# Tuning a minibinder against a Shimazuella DUF2487 protein

The target is a DUF2487 family protein from Shimazuella.

Target sequence: MRLLEKKETNWSTIAPYLDTLLLPVYHYQMVQKELYLEEASLIEYITEELEKRLIGRMLLLPAYSMIGNDYKLLQCMVDNAKKELVHSGFHYTFLVILEGNWEENSLNTPFHLLTVKKEAEKEMELERLYEEVLQIWQSA

Starting minibinder: QESAGEKAIKKYLKNLMEKKPNPEFDELAEDIIKRVEELAKDYSPETVLREGFTLVTDAFRAVFS

Here is the predicted structure of the unmutated complex.
């Protein structure tokens, strides 16, 4: 389910089955009115396709979309999300980020990181990340 | 001997059926459990896990879409 596409009558029926949040994270750039959206497009593709393949258990959140890529901003946004999501009743939260853009090895987070490799073919990368989600769910 | 994939699917579905009884979904869930037990005879734990969650997703679409 996607958060901004839920219907009132469907939510109360589906909500007991949802235990996982999917949170896209990306930045975008504008230079002389040219748009640089490669990261955004890739992360949106991955998260939309994961949600479609894992419908019923996963709630896709609106992205943490940023102008600029300062990792301190990501850390602050993650800290704030933790404060809110501790009351959410969801058992898993996946951050979906592009590998190498966010100093993700330094990120202090209780969330699972799904790191996307931009040099990989996107359908193959989707399959790898889908399997990673299943393995995380299996190990719980 | 139960594979890791089979175990994961059965644990997930049995917890759902206990937590939120739903006759229409639970009928499909029982069928999925039987299907993954059968798959586990011939397929790897990873394949059973993947195919099992595909069936779970299909059941959600059939009942709640």
């Amino acid at each position: 389910m996607r958060l901004l596409e839920k219907k009132e009558t469907n939510w109360s029926t589906i909500a007991p089955y949802l235990d996982t949040l999917l949170l896209p994270v990306y930045h975008y750039q504008m230079v002389q009115k040219e748009l640089y959206l490669e990261e955004a497009s890739l992360i949106e593709y991955i998260t939309e396709e994961l949600e479609k393949r894992l419908i019923g258990r996963m709630l896709l959140l609106p992205a943490y979309s940023m102008i600029g890529n300062d990792y301190k901003l990501l850390q602050c946004m993650v800290d704030n999300a933790k404060k809110e999501l501790v009351h959410s009743g969801f058992h898993y939260t996946f951050l979906v980020i592009l590998e190498g853009n966010w100093e993700e090895n330094s990120l202090n987070t209780p969330f699972h990181l799904l790191t996307v490799k931009k040099e990989a073919e996107k359908e193959m990368e989707l399959e790898r990340l889908y399997e990673e989600v299943l393995q995380i769910w299996q190990s719980a | 001997q139960e594979s890791a994939g089979e175990k994961a699917i059965k644990k997930y579905l049995k917890n759902l059926m206990e937590k939120k009884p739903n006759p229409e979904f639970d009928e499909l869930a029982e069928d999925i459990i039987k299907r993954v037990e059968e798959l586990a005879k011939d397929y790897s734990p990873e394949t059973v896990l993947r195919e099992g969650f595909t069936l779970v997703t299909d059941a959600f679409r059939a009942v709640f879409s």

All structures and binding effects described here are predicted by computation, and none has been measured.

## Aromatic contacts and their polar neighbours

Problem 1. The starting binder is the first parent sequence. Its Phe25, in helix 2, rests against target Tyr17, and its Phe53, in helix 3, against target Leu134 and Trp137. Is p.Phe25Tyr + p.Phe53Val a predicted upgrade for binding?

Solution. No, it is predicted to be a large downgrade, and no reliable complex emerges. The added hydroxyl or the small, helix-disfavouring valine could be responsible, but this trial cannot separate them.

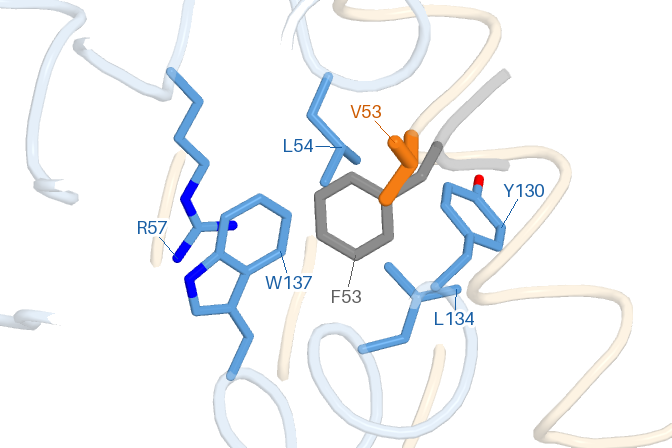
Binder p.Phe53Val, with the old side chain gray and the new one orange, near target Leu54, Leu134 and Trp137 in blue. Each close-up shows one of several predicted models, with close polar atoms joined by dashes; the discussion ignores those that don't recur across predictions.

Problem 2. Binder Phe64, at the end of helix 3, lies against target Thr13, Ile14 and Tyr17. A quick check on p.Phe64Tyr: gain, loss or wash?

Solution. A large predicted loss, with the binder's placement uncertain. Tyrosine adds only a hydroxyl, which suggests that this patch lacks either room or a hydrogen-bond partner for it.

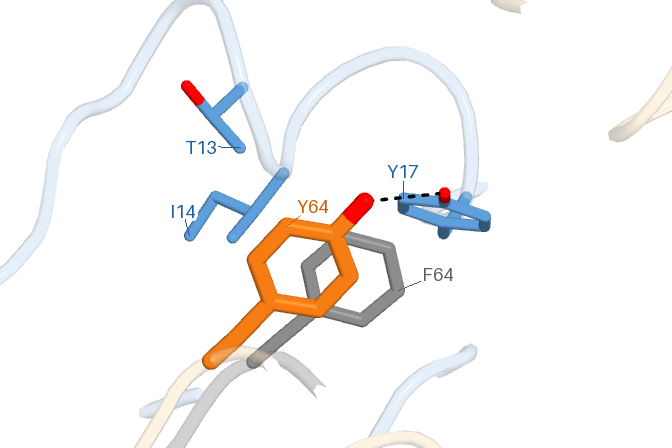
Binder p.Phe64Tyr beside target Thr13, Ile14 and Tyr17.

Problem 3. Binder loop residue Lys20 leans on target Pro16 and Tyr17. Binder Arg50, in helix 3, touches target Tyr130 and forms a salt bridge with Glu131. Is predicted binding gained or reduced with p.Lys20Gln + p.Arg50Leu?

Solution. Reduced. Both new side chains preserve the packing, but leucine cannot form the salt bridge. That loss is the likeliest cause, although Gln20 may contribute.

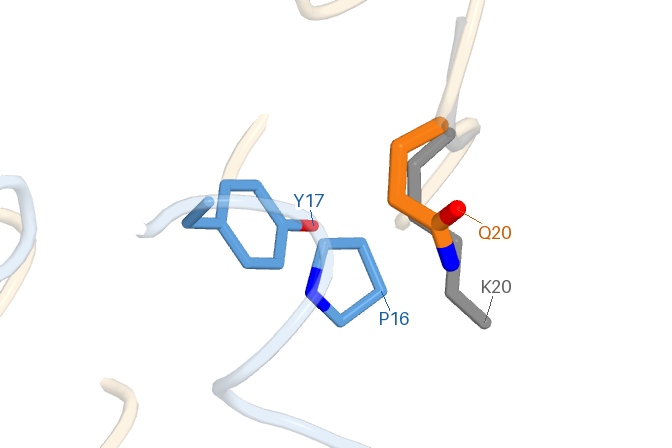
Binder p.Lys20Gln beside target Pro16 and Tyr17.

Problem 4. Binder Tyr12, in helix 1, sits against target Arg57. Classify binding after p.Tyr12Glu as increased, decreased or unchanged.

Solution. Sharply decreased in the prediction, which finds no dependable binding arrangement. Glutamate could in principle pair with arginine, but the broad aromatic surface appears to matter more here. Nearby target Asp19 may also repel the acid.

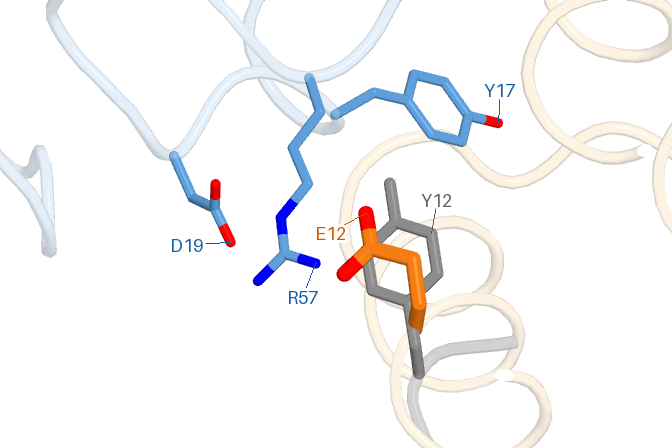
Binder p.Tyr12Glu, overlaid on the parent's pose, with target Tyr17, Asp19 and Arg57.

Problem 5. Binder Lys11, in helix 1, only grazes target Ala140, while binder Arg50 engages target Tyr130 and Glu131. Is p.Lys11Trp + p.Arg50Leu an upgrade over the parent sequence?

Solution. No, it is a steep predicted downgrade, and the contacts cannot be assigned with confidence. Both trials containing Leu50 lose ground, which points to the missing salt bridge, though neither isolates it. The bulky tryptophan may add its own penalty.

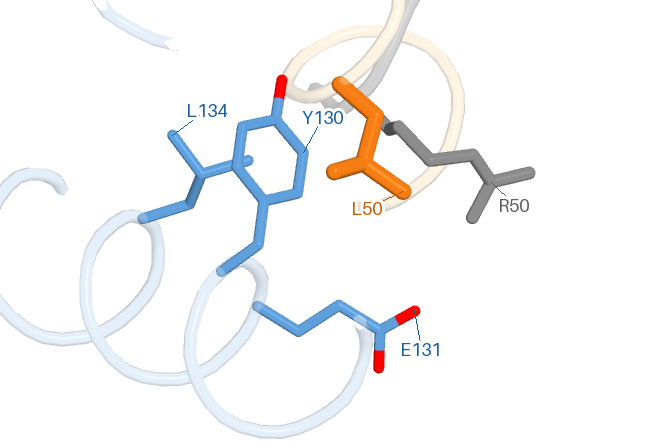
Binder p.Arg50Leu near target Tyr130, Glu131 and Leu134.

## The middle and end of helix 3

Problem 6. The ring of binder Phe64 covers target Thr13, Ile14 and Tyr17. Is p.Phe64Val a gain, a loss or a wash?

Solution. A predicted loss, milder than with tyrosine, though the docking is again uncertain. Valine is hydrophobic but probably too short to span the patch, so shape seems to count alongside polarity.

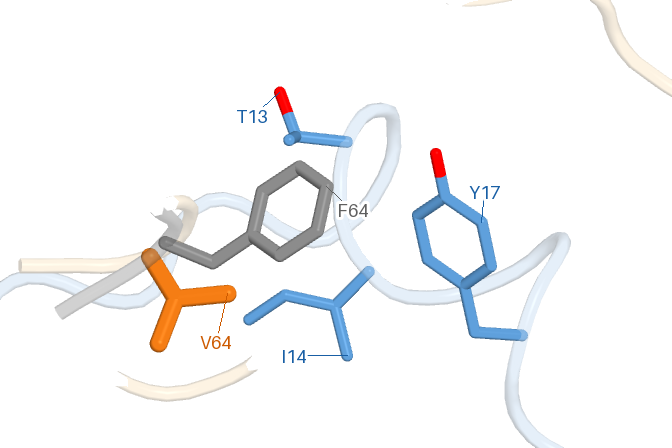
Binder p.Phe64Val beside target Thr13, Ile14 and Tyr17.

Problem 7. Binder Arg61 hydrogen-bonds to the backbone of target Lys52 and lies along Ile55. Is binding gained or reduced with p.Arg61Leu?

Solution. Neither; predicted binding is about the same, and the parent sequence stays. Leucine keeps the Ile55 contact and gives up the hydrogen bond. That bond may be worth little, or nonpolar packing may compensate for it.

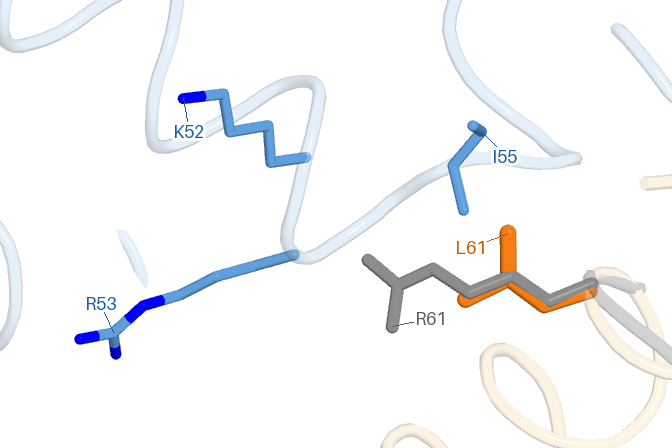
Binder p.Arg61Leu near target Lys52, Arg53 and Ile55.

Problem 8. Binder Thr57 hydrogen-bonds to the backbone of target Arg53, and binder Phe64 meets target Thr13, Ile14 and Tyr17. Does p.Thr57Val + p.Phe64Thr leave predicted binding increased, decreased or unchanged?

Solution. Greatly decreased, with no trustworthy model of the complex. Valine lacks threonine's hydrogen-bonding hydroxyl, and position 64 loses its ring. Since other replacements of Phe64 are costly alone, the share due to Val57 is unknown.

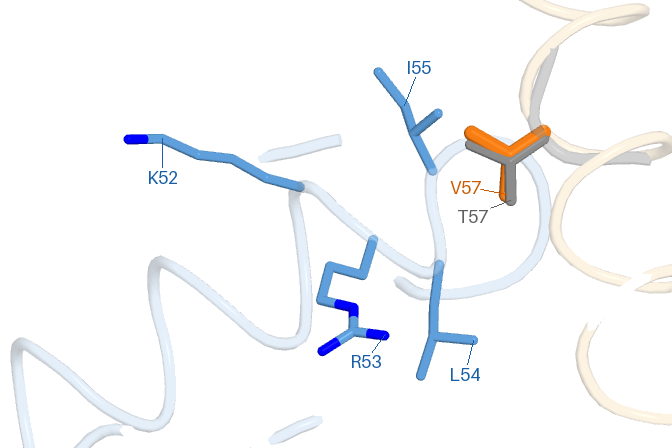
Binder p.Thr57Val, overlaid on the parent's pose, with target Lys52, Arg53, Leu54 and Ile55.

Problem 9. Binder Phe53 presses against target Leu134 and Trp137. Is p.Phe53Gln an upgrade for binding?

Solution. Yes, it is a large predicted upgrade and becomes the parent sequence. Gln53 contacts target Leu54 and Leu134. Binder Thr57 gains packing against target Arg53, while binder Phe25 loses its contact with target Tyr17. The slimmer, flexible glutamine may let helix 3 settle more closely than the ring allows, even among hydrophobic neighbours.

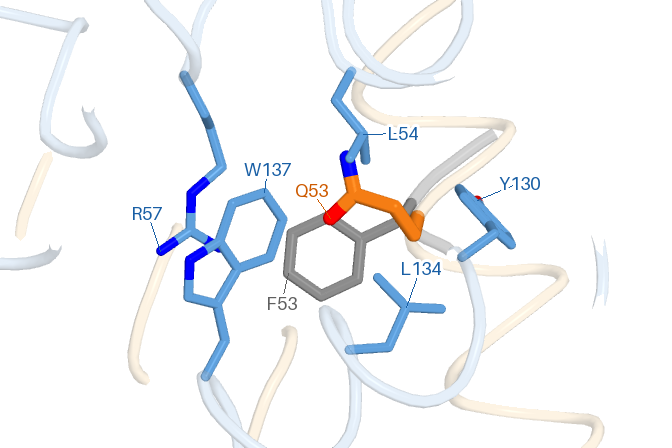
Binder p.Phe53Gln among target Leu54, Arg57, Tyr130, Leu134 and Trp137.

Problem 10. Binder Gln53 now sits against target Leu54 and Leu134. A quick check on p.Gln53Glu: gain, loss or wash?

Solution. A heavy predicted loss, leaving the binding mode unresolved. Glutamate has nearly the same shape as glutamine, so the likely cost is burying a negative charge beside the leucines.

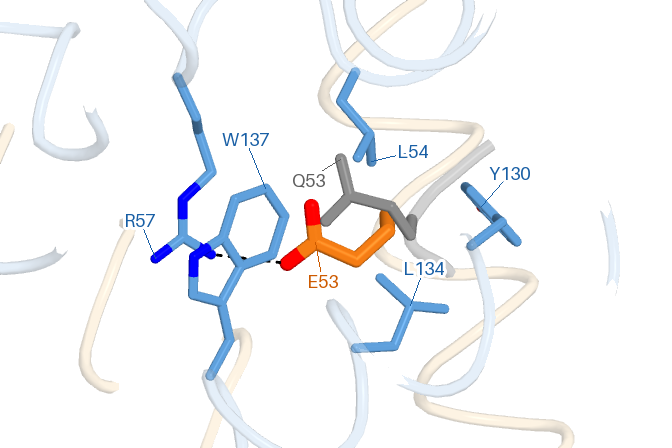
Binder p.Gln53Glu among target Leu54, Arg57, Tyr130, Leu134 and Trp137.

## Along the target's C-terminal helix

Problem 11. The backbone of binder Gly5, in helix 1, hydrogen-bonds to target Gln138. Binder Leu49, in helix 3, touches target Leu134 and Gln138. Is predicted binding gained or reduced with p.Gly5His + p.Leu49Thr?

Solution. Strongly reduced, and the binder cannot be placed reliably. Histidine may crowd a close backbone approach, and threonine offers less nonpolar reach than leucine. Either or both could explain the result.

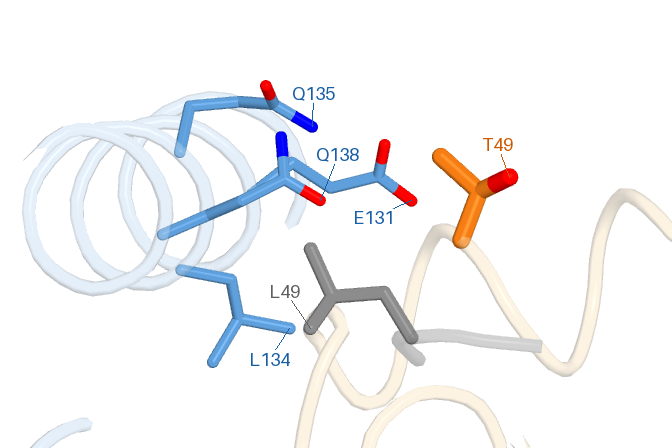
Binder p.Leu49Thr, overlaid on the parent's pose, with target Glu131, Leu134, Gln135 and Gln138.

Problem 12. Binder Gly5 bonds through its backbone to target Gln138, and binder loop residue Asn22 just brushes target Tyr17. Classify predicted binding after p.Gly5Ala + p.Asn22Asp as increased, decreased or unchanged.

Solution. Increased, and both mutations enter the parent sequence. Ala5 keeps the hydrogen bond, and Asp22 remains peripheral. Binder Ala4 now meets target Gln138, and binder Phe25 returns to target Tyr17. Alanine may steady helix 1 and aspartate may adjust the loop, but neither can be credited alone.

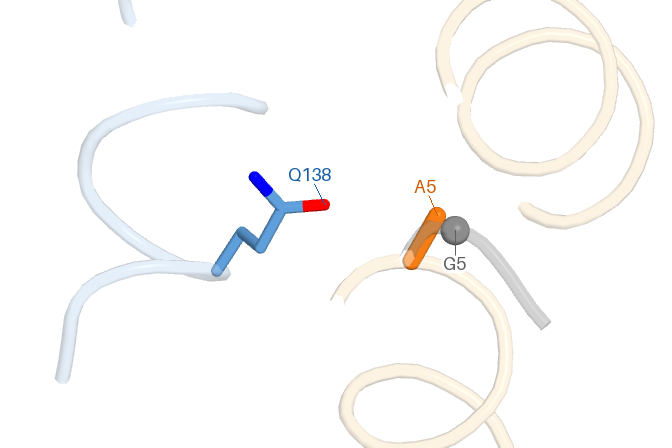
Binder p.Gly5Ala beside target Gln138.

Problem 13. Binder Glu46, in helix 3, has no lasting contact with the target. Is p.Glu46Arg an upgrade over the parent sequence?

Solution. Yes, it is a predicted upgrade and is carried forward. Arg46 lies against target Glu131 and forms a salt bridge with it. Binder Arg50 picks up a bridge to target Glu127 and packing against Tyr130, though it also nears the positive target Arg53. Binder Arg61 loses its contact with target Ile55. A better charge match to the target's glutamates probably outweighs these costs.

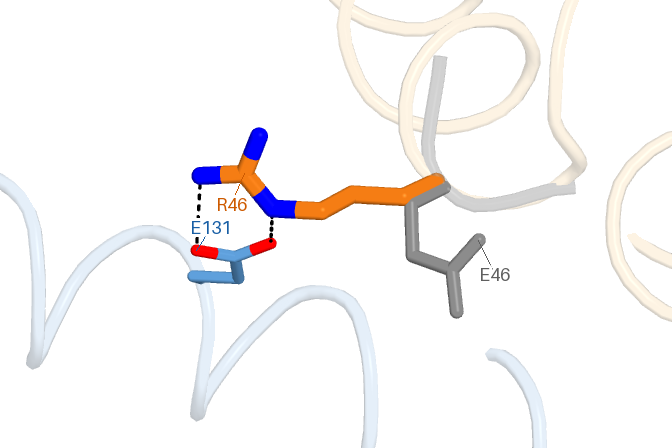
Binder p.Glu46Arg beside target Glu131.

Problem 14. Binder Leu49 rests on target Leu134. Binder Arg50 bridges to target Glu127 and Glu131, touches Tyr130 and lies near Arg53. Is p.Leu49Ile + p.Arg50Gln a gain, a loss or a wash?

Solution. A large predicted loss. Ile49 still reaches Leu134, but Gln50 offers only a hydrogen bond to Glu131. Losing the salt bridges probably costs more than relieving the repulsion saves, although isoleucine's different branching may also matter.

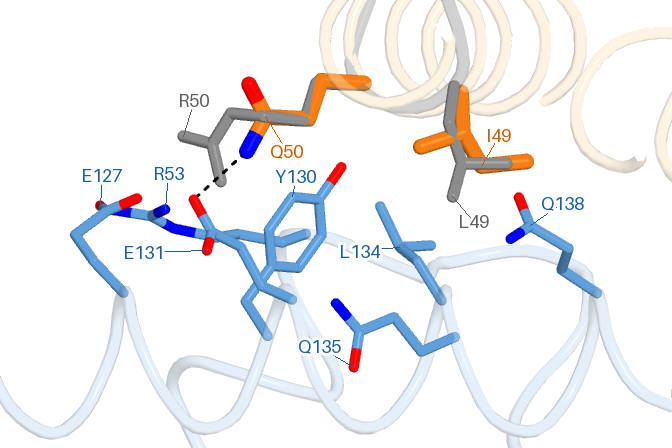
Binder p.Leu49Ile + p.Arg50Gln with target Arg53, Glu127, Tyr130, Glu131 and Leu134.

Problem 15. Binder Leu49 makes a nonpolar contact with target Leu134. Is predicted binding gained or reduced with p.Leu49Ala?

Solution. Reduced. Ala49 scarcely reaches target Leu134 and Gln138, and binder Ala4 and Ala5 lose their hold on Gln138. Binder Tyr12 gains a hydrogen bond to the backbone of target Tyr17, apparently too little to compensate. Leucine seems both to fill space and to help position helix 1.

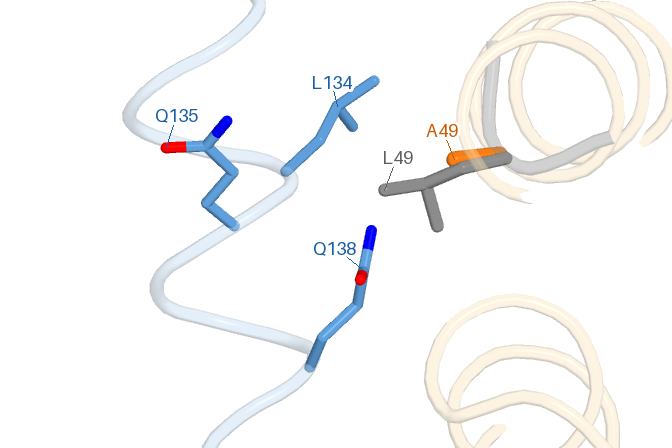
Binder p.Leu49Ala near target Leu134, Gln135 and Gln138.

## Helix 1 and the adjoining surface

Problem 16. Binder Leu16, in helix 1, contacts target Tyr17, and binder Leu49 contacts target Leu134. Classify predicted binding after p.Leu16Gln + p.Leu49His as increased, decreased or unchanged.

Solution. Greatly decreased. Each new residue keeps the same partner, but the binder shifts on the target. Polar side chains probably suit these surfaces less well even when they still touch, though the two effects cannot be separated.

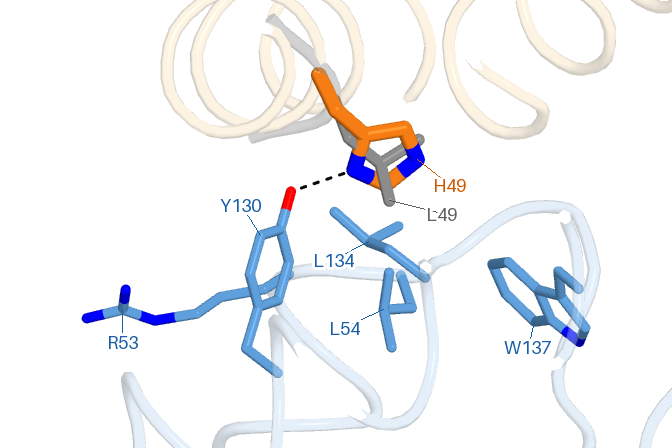
Binder p.Leu49His, with the parent overlaid on the new pose, near target Arg53, Leu54, Tyr130, Leu134 and Trp137.

Problem 17. Binder Asn15, in helix 1, makes no consistent contact with the target. Is p.Asn15Arg an upgrade for binding?

Solution. No, it is predicted to be a sideways move and is not kept. Arg15 forms a salt bridge with target Asp19 but approaches target Arg57, while binder Lys19 gains a contact with target Pro16. Attraction and repulsion may roughly cancel.

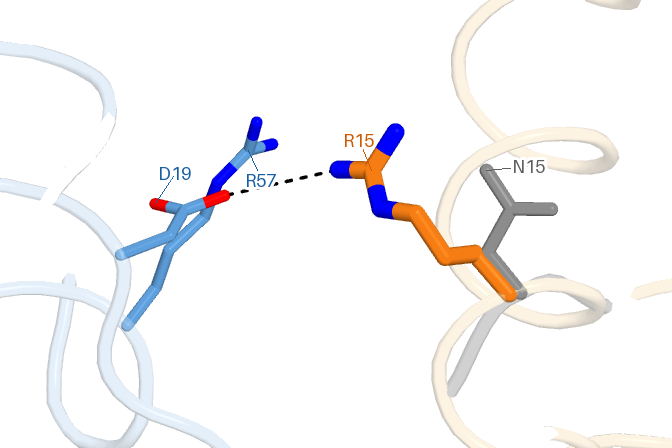
Binder p.Asn15Arg near target Asp19 and Arg57.

## The whole interface

The best design overall comes from trial 13 and carries p.Gly5Ala + p.Asn22Asp + p.Glu46Arg + p.Phe53Gln. It is predicted to bind far better than the starting binder, and its interface is modelled with confidence.

Final minibinder: QESAAEKAIKKYLKNLMEKKPDPEFDELAEDIIKRVEELAKDYSPRTVLREGQTLVTDAFRAVFS

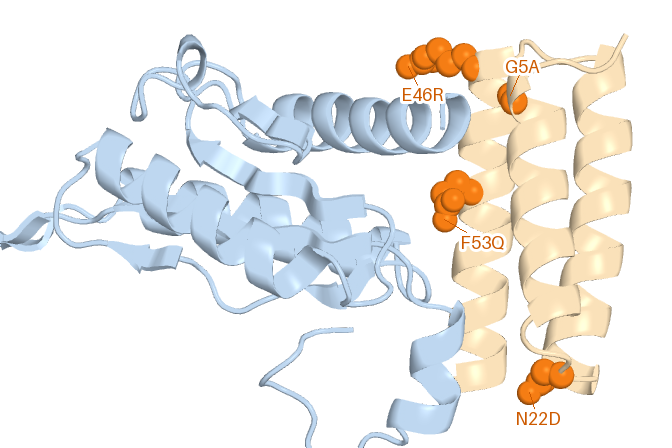
The final complex, with the target pale blue, the binder pale orange and the side chains that differ from the start as orange spheres.

In binder helix 3, the predictions favour a slim, neutral glutamine at position 53, against target Leu54 and Leu134, well ahead of phenylalanine or glutamate. They favour arginines at binder positions 46 and 50, facing the acidic patch of target Glu127 and Glu131, and leucine at 49. Alanine there is costly alone, while threonine, isoleucine and histidine appear only in unfavourable pairs.

Around target Tyr17, the predictions favour keeping binder Phe64, without shrinking it or adding a hydroxyl. Binder Leu16, Lys20, Phe25 and Phe60 complete that patch, and binder Thr57 bonds to the target backbone, though none of these is tested alone. Binder Tyr12 is preferred to an acid against target Arg57. A small Ala5 near target Gln138 is favoured together with binder Asp22, and binder position 61 tolerates leucine.

The predictions argue against burying charge, making the leucine contacts polar and removing the positive charge opposite the target's glutamates. They also suggest that a new salt bridge offers little when it brings an offsetting like charge close by.